# Fitting an antibody to the loops of a zinc ribbon

The site on this zinc ribbon domain-containing protein from Nitrososphaerota posed a mixed chemical problem. Its loops exposed backbone groups and charged side chains that needed polar partners, while nearby isoleucines offered a nonpolar surface to cover. All structures and binding effects described here were computed, and none was measured.

Target sequence: MQIYHFRCKNCGYESKLPLGSSDLDQTLTDVNADYAQYRLFICKVESKFVHADIHDKDFEERCPSDGSKLIEIDETILPVKCPSCNKELVTEVSAPLEEQT

Starting antibody Fv: VH: EVQLVQSGAEVKKPGASVKVSCKASGYTFTDHNIHWVRQAPGQGLEWIGGIYPKTGNTKYRQKFQGRVTMTADTSTSTVYMELSSLRSEDTAVYYCARRYIDPYFEYDSAAFDVWGQGTLVTVSS VL: DVQVTQSPSSLSASVGDRVTITCRSSQSSPFYFLEDDLSWYLHKPGKAPQLLIYEVSNRFSGVPDRFSGSGSGTDFTLTISSLQPEDFATYYCMQNYKGSNTFGQGTKVEIK

A model of the two together, with the target as the first chain:
């Protein structure tokens, strides 16, 4: 997984979220392991980014605040807009902390 | 049949608190938000706030922030709205209302499809 | 804060008339790819409000075909194509914006 740091210069919205697969590669001994896949969503009610594991069997695609439908955003294809003010965001991507010595 | 049944009318003095109940039946209580809406005499409808029973999360209209508390009891399928520091302008009929959920999850509307019968709260000296 | 204004505040009409009520909001949908979340209600004295239209133009189950909704952005319209005796009531629009709901001030429809 990679850490995505989103910052809005217009309104000051900020979020840090781990996104992507938790399984880097299958080990030679564990070809059937389940893995997390964290995707980026918007909760329109909170005006916030939410991450969720789409491989979680209990995933309902609902905002935890009021059960409204989560709207998936593909952070790899677009300049992601601020969920608070809809202006352009600055996005920085880094490796997970446990992979940093 | 989906129903919301509210507690009876209340008479309160200024400065007191009131707690109105809304008992839900005929659906999965934790799936739908319950909202509160009031109408003062000669006035329009006014949204107060809502609660999501699954998580207990609440959202209040800013003018009520600090005076209103909404809670849900999943064991009795009942929502409560408590309004404190009552004033005469709080005299109104108070409704609970259920947030609509599209059966096919095609739409994501915050409309209110089922309403309680209303509870008259009178604040007088 | 979102401001929602209905027009007119009241009107008088005859059975069979076409009635048009407008709702104007200070805010449009928070995201360009989301539909506007505006609903319309009918309210008669002594009764609970009734949902007519959700998400601008979708007729709620059991609502007669004479009720229709339209609009986008900040301007929305409820139309009653042929007013019936049971349609005299006060009508409200409501907008949801980022989880907060705001009603218009209401439009009273009186039948002559």
């Amino acid at each position: 997984m990679q850490i995505y740091h989103f910052r809005c210069k217009n309104c000051g919205y900020e979020s840090k979220l781990p996104l992507g697969s938790s399984d880097l590669d299958q080990t030679l001994t564990d070809v059937n392991a389940d893995y997390a896949q964290y995707r980026l969503f918007i909760c329109k009610v909170e005006s916030k980014f939410v991450h969720a594991d789409i491989h979680d069997k209990d995933f309902e695609e609902r905002c935890p605040s009021d059960g409204s439908k989560l709207i998936e955003i593909d952070e790899t294809i677009l300049p992601v807009k601020c969920p608070s003010c809809n202006k352009e965001l600055v996005t920085e991507v880094s490796a997970p902390l446990e992979e940093q010595t | 049949e989906v129903q919301l049944v509210q507690s009876g009318a209340e008479v309160k003095k200024p400065g007191a608190s009131v707690k109105v109940s809304c008992k839900a039946s005929g659906y999965t209580f934790t799936d739908h938000n319950i909202h509160w809406v009031r109408q003062a005499p000669g006035q329009g409808l006014e949204w107060i706030g809502g609660i999501y029973p699954k998580t207990g999360n609440t959202k209040y209209r800013q003018k009520f922030q600090g005076r209103v508390t909404m809670t849900a009891d999943t064991s009795t399928s009942t929502v409560y709205m408590e309004l404190s520091s009552l004033r005469s302008e709080d005299t109104a009929v108070y409704y609970c209302a259920r947030r609509y959920i599209d059966p096919y999850f095609e739409y994501d509307s915050a409309a209110f499809d089922v309403w309680g019968q209303g509870t008259l709260v009178t604040v007088s000296s | 804060d979102v401001q929602v204004t209905q027009s007119p505040s009241s009107l008088s009409a005859s059975v069979g008339d076409r009635v048009t009520i407008t709702c104007r909001s200070s805010q449009s949908s928070p995201f360009y790819f989301l539909e506007d979340d505006l609903s319309w209600y009918l309210h008669k004295p002594g009764k609970a409000p009734q949902l007519l239209i959700y998400e601008v133009s979708n007729r709620f189950s059991g609502v007669p075909d004479r009720f229709s909704g339209s609009g986008s952005g900040t301007d929305f319209t409820l139309t009653i194509s042929s007013l019936q005796p049971e349609d005299f009531a006060t009508y409200y629009c409501m907008q949801n914006y980022k989880g907060s709901n705001t009603f218009g001030q209401g439009t009273k429809v009186e039948i002559k």

Numbering ran sequentially along each chain, with antibody residues marked heavy or light. Initially, the heavy chain mainly gripped the target loop from Glu60 to Lys69, and the light chain covered target Ile42, Ile71 and their neighbours. Each mutant was built from the reference, the best design so far, and compared with it.

## Heavy Phe105 to Tyr

Against the reference, this mutant lost on predicted affinity. The CDR-H3 phenylalanine had rested against target Arg62 and Lys69. An added hydroxyl may have been awkward to accommodate, but the mutant could not be placed reliably enough to tell.

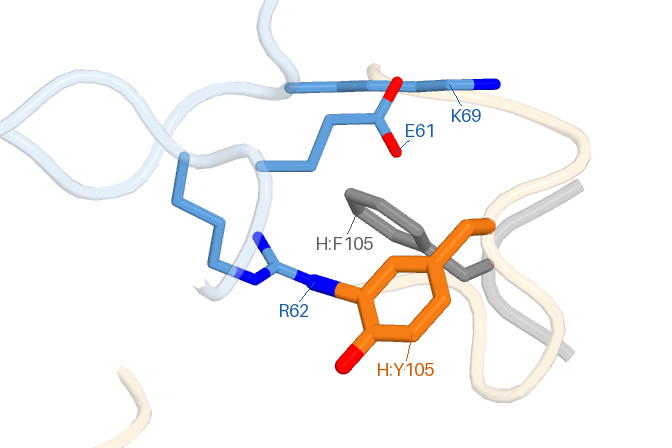
Heavy Phe105 (gray) to Tyr (orange), with target Glu61, Arg62 and Lys69 (blue). The close-ups each come from a single predicted structure, whose polar contacts are dashed; a bond that most other predictions lack is treated as absent in the text.

## Light Lys98 to Leu

The computed verdict was reduced binding. In CDR-L3, the lysine had touched target Ser47 and hydrogen-bonded to the Ser84 backbone. Leucine's side chain cannot donate that bond, a possible cause, though the new geometry was uncertain.

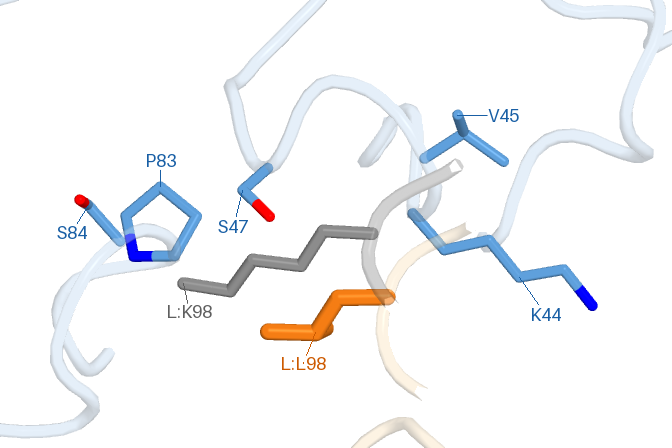
Light Lys98 to Leu, with target Lys44, Ser47 and Ser84.

## Heavy Asn33 to Ile and heavy Arg99 to Lys

Bearing these substitutions, the antibody was predicted to bind much less strongly. Heavy Asn33 had hydrogen-bonded to the target Asp66 backbone, while heavy Arg99 lay against target Ser68. Isoleucine removed a polar amide and lysine kept the charge in another shape. No dependable complex emerged, and neither change could be blamed alone.

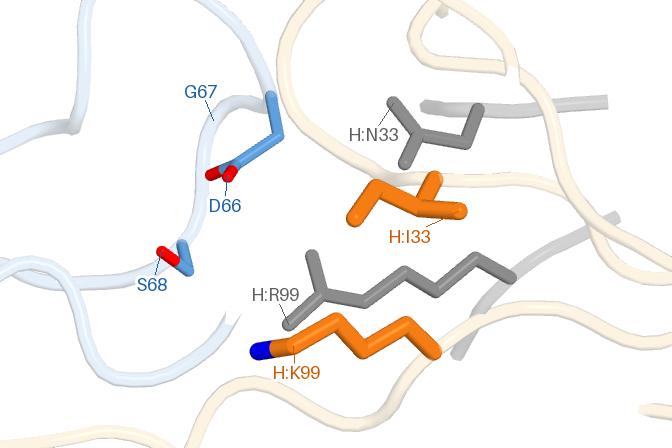
Heavy Asn33 to Ile and Arg99 to Lys, with target Asp66, Gly67 and Ser68.

## Heavy Tyr52 to Val

This mutant performed far worse than the reference in the prediction. The CDR-H2 tyrosine had spread across target Pro64, Ser65, Asp66 and Gly67. Valine's placement was unresolved, but such a short side chain probably could not cover that turn.

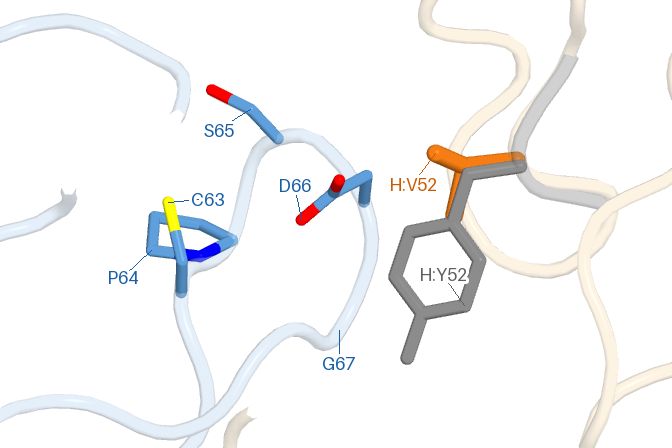
Heavy Tyr52 to Val, laid onto the reference pose, with target Cys63 through Gly67.

## Heavy Thr55 to Asp and light Phe33 to Ser

Per the model, this pair probably impaired recognition severely. Heavy Thr55 had hydrogen-bonded to the target Pro64 backbone, and light Phe33 had covered target Ile71. Aspartate makes a poor partner for a carbonyl, and serine offers little nonpolar surface. Either could have mattered, and no trustworthy structure distinguished them.

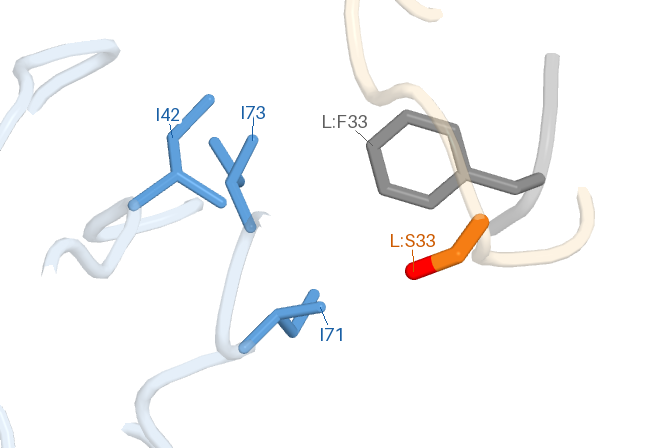
Light Phe33 to Ser, with target Ile42, Ile71 and Ile73.

## Heavy Tyr52 to Leu

In the modelled complex, this was a strongly affinity-reducing change, with no settled binding geometry. Like valine, the larger leucine failed to replace tyrosine over target Pro64 to Gly67, suggesting that hydrophobicity alone was insufficient.

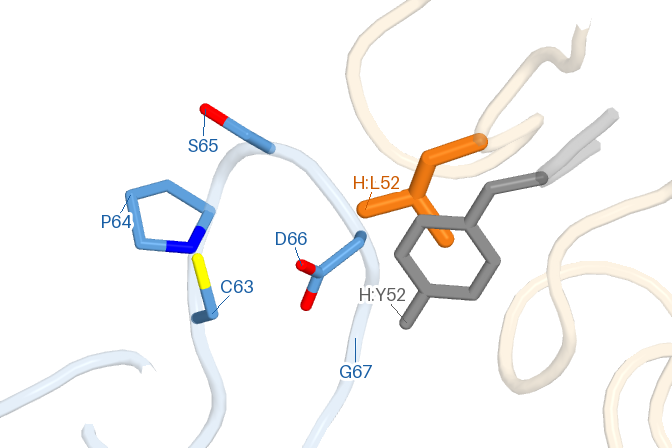
Heavy Tyr52 to Leu, with target Cys63 through Gly67.

## Heavy Asp108 to Glu

This mutant lost to the reference on computed affinity. The CDR-H3 aspartate had formed a salt bridge with target Lys44, hydrogen-bonded to Lys44 and Lys69, and nestled against Ser68. Glutamate kept the charge, so its extra length was the likely problem, although its position remained unclear.

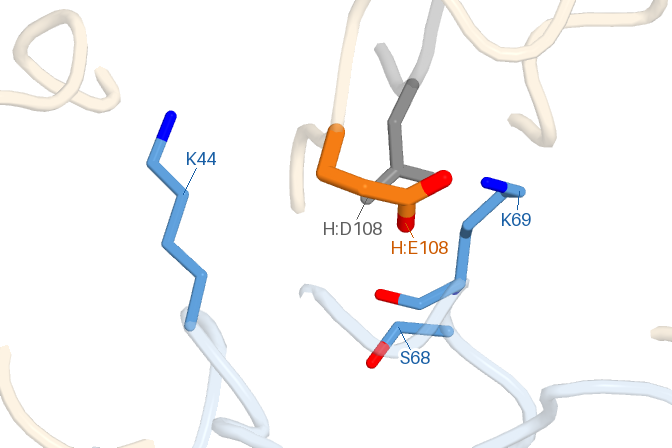
Heavy Asp108 to Glu, with target Lys44, Ser68 and Lys69.

## Heavy Asn57 to His and heavy Asp108 to Glu

The predicted verdict on this pair was reduced binding. Heavy Asn57 had hydrogen-bonded to the target Pro64 backbone and touched Ser65; the new contacts could not be assigned. Because the glutamate had already been unfavorable alone, histidine's own effect stayed unknown.

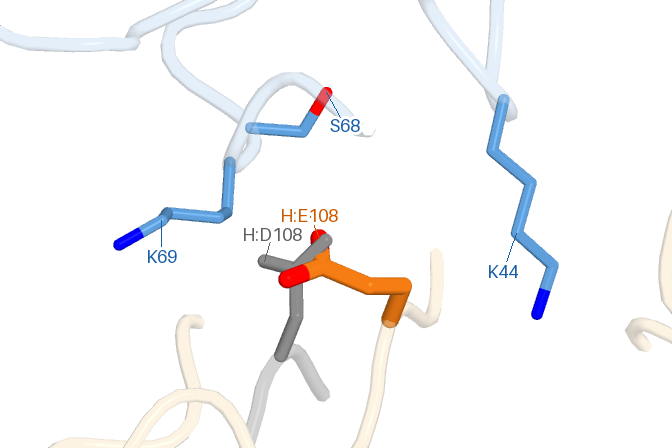
Heavy Asp108 to Glu in the double mutant, with target Lys44, Ser68 and Lys69.

## Heavy Arg99 to Thr and light Lys98 to His

With both substitutions, the antibody was expected to bind about as strongly as before, and the reference stayed. Heavy Thr99 lost touch with target Ser68, while light His98 traded target Ser47 and Ser84 for a hydrogen bond to the Lys44 backbone.

Elsewhere, heavy Asp31 and Thr55 gained hydrogen bonds to target Arg62 and Ser65, respectively. Heavy Lys54 lost its salt bridge to target Glu60, and heavy Phe105 lost its packing. Gains and losses may have cancelled.

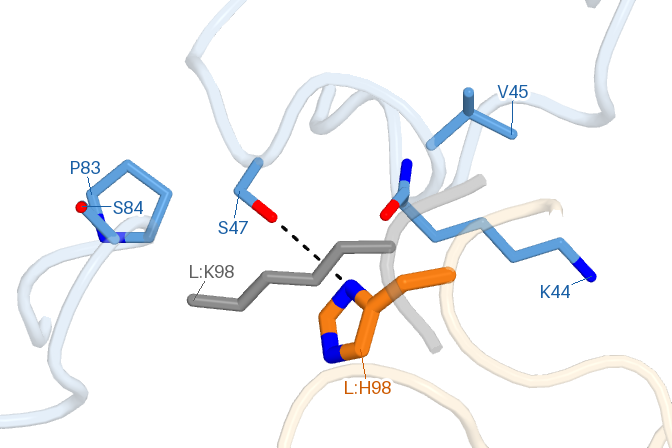
Light Lys98 to His, with target Lys44, Ser47 and Ser84.

## Light Pro30 to Ser and light Phe31 to Gln

The mutant was predicted to perform worse than the reference. In CDR-L1, Pro30 had grazed target Asn86, and Phe31 had lain against target Ile42 and Pro83. A looser loop or lost nonpolar cover was plausible, but no firm structure supported either explanation.

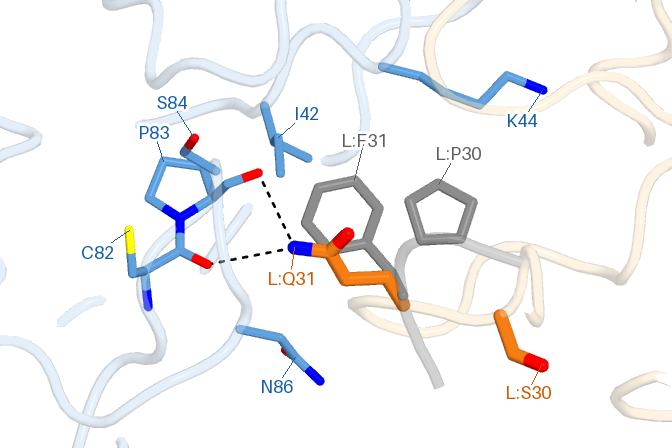
Light Pro30 to Ser and Phe31 to Gln, with target Ile42, Pro83 and Asn86.

## Heavy Tyr52 to His and light Phe31 to Trp

According to the model, these substitutions probably weakened recognition greatly, and the binding mode was uncertain. The ring that had faced target Pro64 to Gly67 became smaller and more polar, while the one at target Ile42 and Pro83 grew. Keeping both aromatic was not enough.

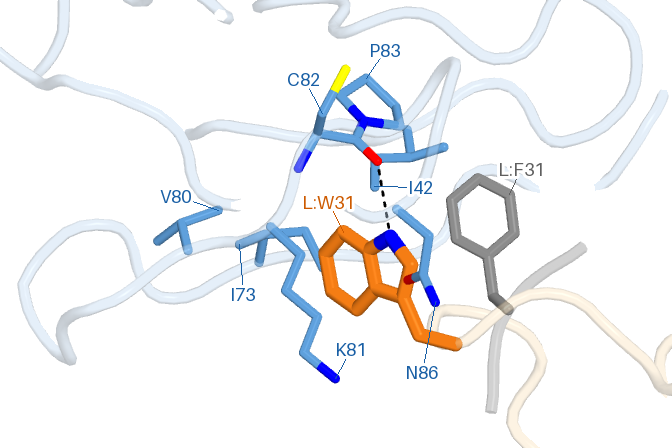
Light Phe31 to Trp, with target Ile42, Ile73 and Pro83.

## Heavy Arg99 to Asn

This change sharply reduced predicted affinity. Arginine had reached target Ser68, whereas asparagine could not be located with confidence. Lost reach was an incomplete explanation, since the short threonine had been tolerated alongside light His98.

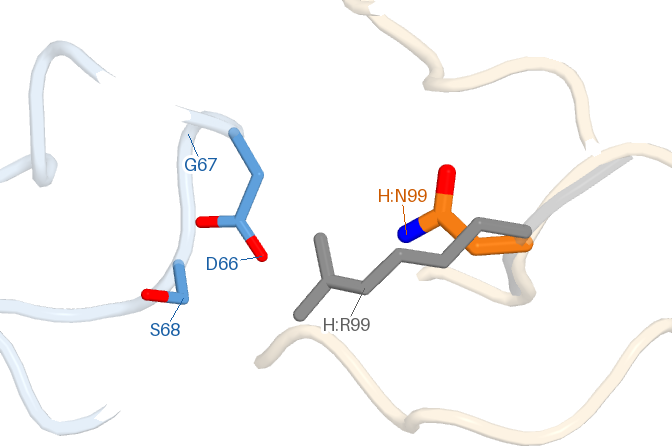
Heavy Arg99 to Asn, laid onto the reference pose, with target Asp66, Gly67 and Ser68.

## Light Phe33 to Leu

Against the reference, this mutant won on predicted affinity and was carried forward. Phenylalanine had pressed on target Ile71, while leucine only brushed Ile71 and Ile73. Its neighbours gained, however: light Pro30 met target Ser47, light Phe31 reached target Ile73, and the light Tyr32 backbone hydrogen-bonded to target Asn86.

The smaller side chain may have let CDR-L1 settle better, outweighing lost packing of heavy Tyr52 on target Ser65 and light Lys98 on target Ser47.

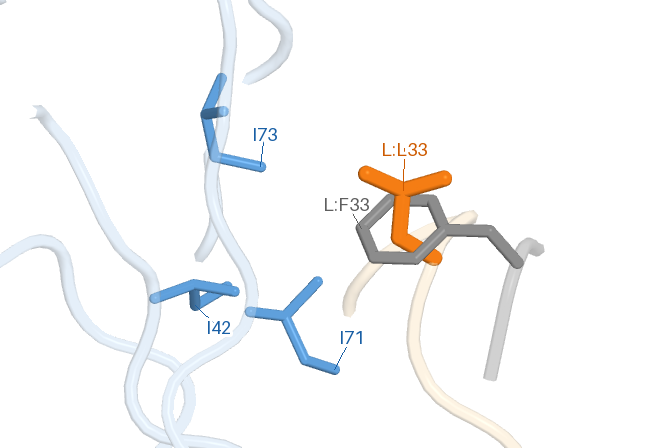
Light Phe33 to Leu, with target Ile42, Ile71 and Ile73.

## Heavy Asn33 to Ser and light Asp36 to Asn

The modelled verdict was weaker binding than the new reference. Heavy Ser33 touched target Asp66 but lacked asparagine's hydrogen bond to its backbone, a possible cause. Light residue 36 made no lasting contact in either form. Gains elsewhere, including a salt bridge from heavy Lys59 to target Glu46, did not compensate.

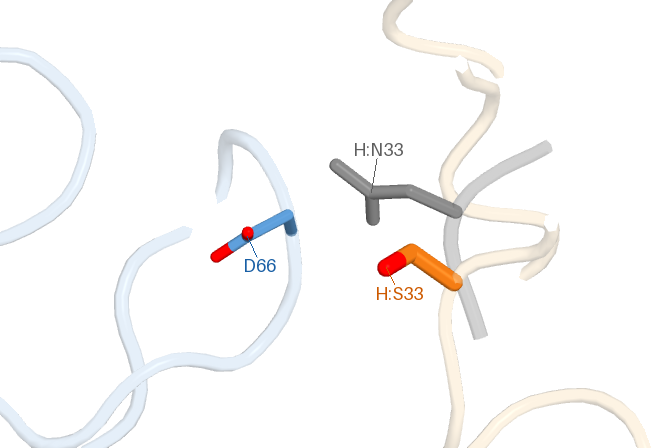
Heavy Asn33 to Ser, with target Asp66.

## Heavy Asp31 to Asn and light Asp36 to Asn

Carrying these substitutions, the antibody was computed to bind less strongly. Neither position held the target steadily before or after, suggesting an indirect effect of removing negative charge. Among other shifts, heavy Thr55 lost its hydrogen bond to target Pro64, but the contacts gave no clear explanation.

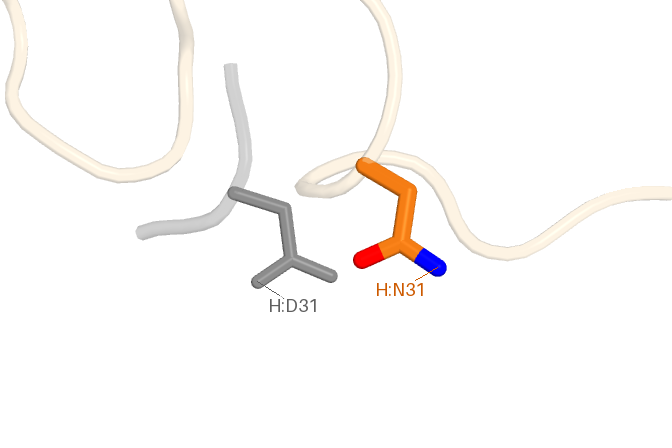
Heavy Asp31 to Asn, with no target residue close enough to draw.

## Heavy Ala110 to Gly and light Tyr32 to Leu

In the calculation, this mutant performed far worse than the reference. Heavy Ala110 had skimmed target Val45, while light Tyr32 had leaned on target Lys81 and bonded through its backbone to Asn86. Losing the ring or loosening CDR-H3 could have been responsible, but the new arrangement was undetermined.

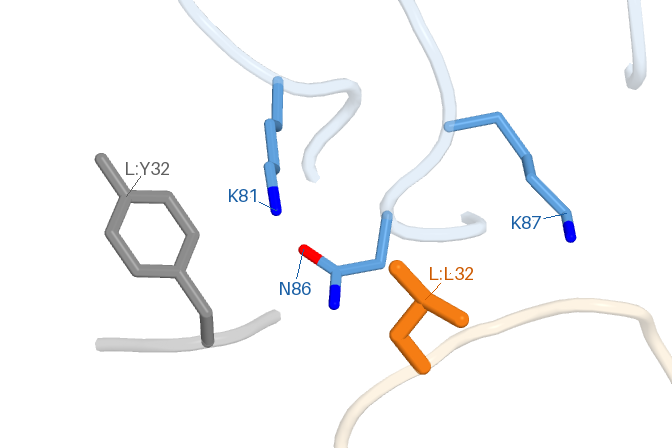
Light Tyr32 to Leu, laid onto the reference pose, with target Lys81, Asn86 and Lys87.

## Heavy Ile101 to Phe and light Asn101 to Gln

Together these were a predicted affinity-enhancing change, and both entered the reference. Heavy Ile101 had hardly reached target Arg62, whereas phenylalanine packed against it, as aromatic rings often do with arginine. Light residue 101 had no persistent contact before or after.

New salt bridges joined heavy Asp31 to target Arg62 and heavy Glu106 to target Lys69, while heavy Phe105 released both target residues. The new ring seemed the likelier contributor, but neither substitution was tested alone.

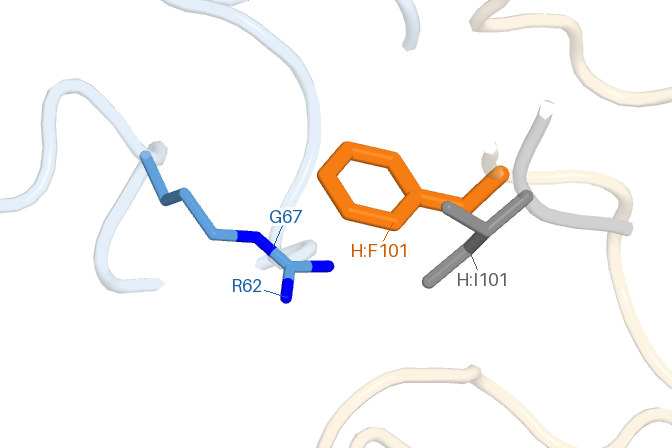
Heavy Ile101 to Phe, with target Arg62 and Gly67.

## Light Leu33 to Ile

This mutant lost to the updated reference on predicted affinity. Both isomers made only glancing contact with target Ile71 and Ile73, so local contacts did not explain the result. Branching nearer the backbone may have shifted the fit: heavy Asp31 lost its salt bridge to target Arg62, while heavy Arg99 gained one to target Asp66.

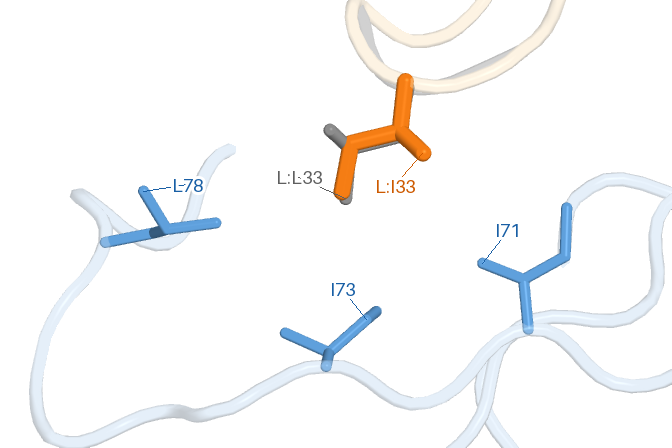
Light Leu33 to Ile, with target Ile71, Ile73 and Leu78.

## The final design

The best design combined light Phe33 to Leu, heavy Ile101 to Phe and light Asn101 to Gln. Its predicted binding was far better than that of the starting antibody, with moderate confidence in the interface.

Final sequence: VH: EVQLVQSGAEVKKPGASVKVSCKASGYTFTDHNIHWVRQAPGQGLEWIGGIYPKTGNTKYRQKFQGRVTMTADTSTSTVYMELSSLRSEDTAVYYCARRYFDPYFEYDSAAFDVWGQGTLVTVSS VL: DVQVTQSPSSLSASVGDRVTITCRSSQSSPFYLLEDDLSWYLHKPGKAPQLLIYEVSNRFSGVPDRFSGSGSGTDFTLTISSLQPEDFATYYCMQNYKGSQTFGQGTKVEIK

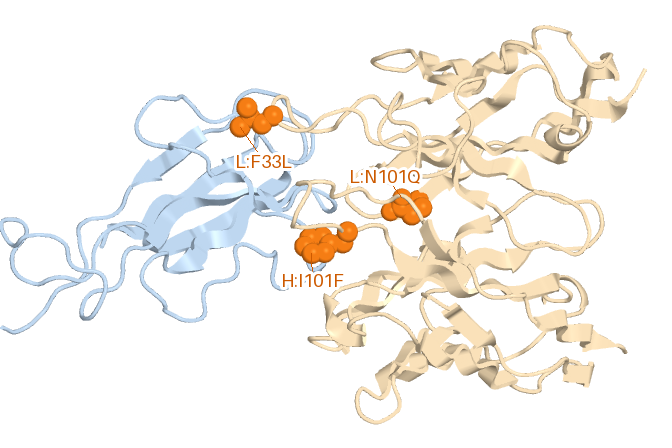
The final complex, with the target pale blue, the antibody pale orange and side chains that differ from the start as orange spheres.

## What the predictions favored

Along the target's Pro64 to Ser68 stretch, the predictions favored a broad aromatic face surrounded by hydrogen-bond donors. Heavy Tyr52 supplied the face, and heavy Asn33, Asn57 and Arg99 bonded to the target backbone in the final model. Beside target Lys44 and Lys69, the short heavy Asp108 was preferred to glutamate.

The best design also matched the target's charges. Target Arg62 met the ring of heavy Phe101 and the carboxylate of heavy Asp31. Target Lys69, Lys44 and Glu60 paired with heavy Glu106, light Glu55 and heavy Lys54, respectively.

Around target Ile42, Ile73 and Lys81 to Pro83, the favored combination was aromatic light Phe31 and Tyr32 followed by leucine at light position 33, with light Lys98 donating hydrogen bonds to target Ser84.

The clearest changes to avoid were valine or leucine at heavy 52 and asparagine at heavy 99, followed by leucine at light 98. Even an added hydroxyl at heavy 105, an extra methylene at heavy 108 or a moved branch at light 33 lowered predicted affinity, suggesting that this target required a close match of shape as well as chemistry.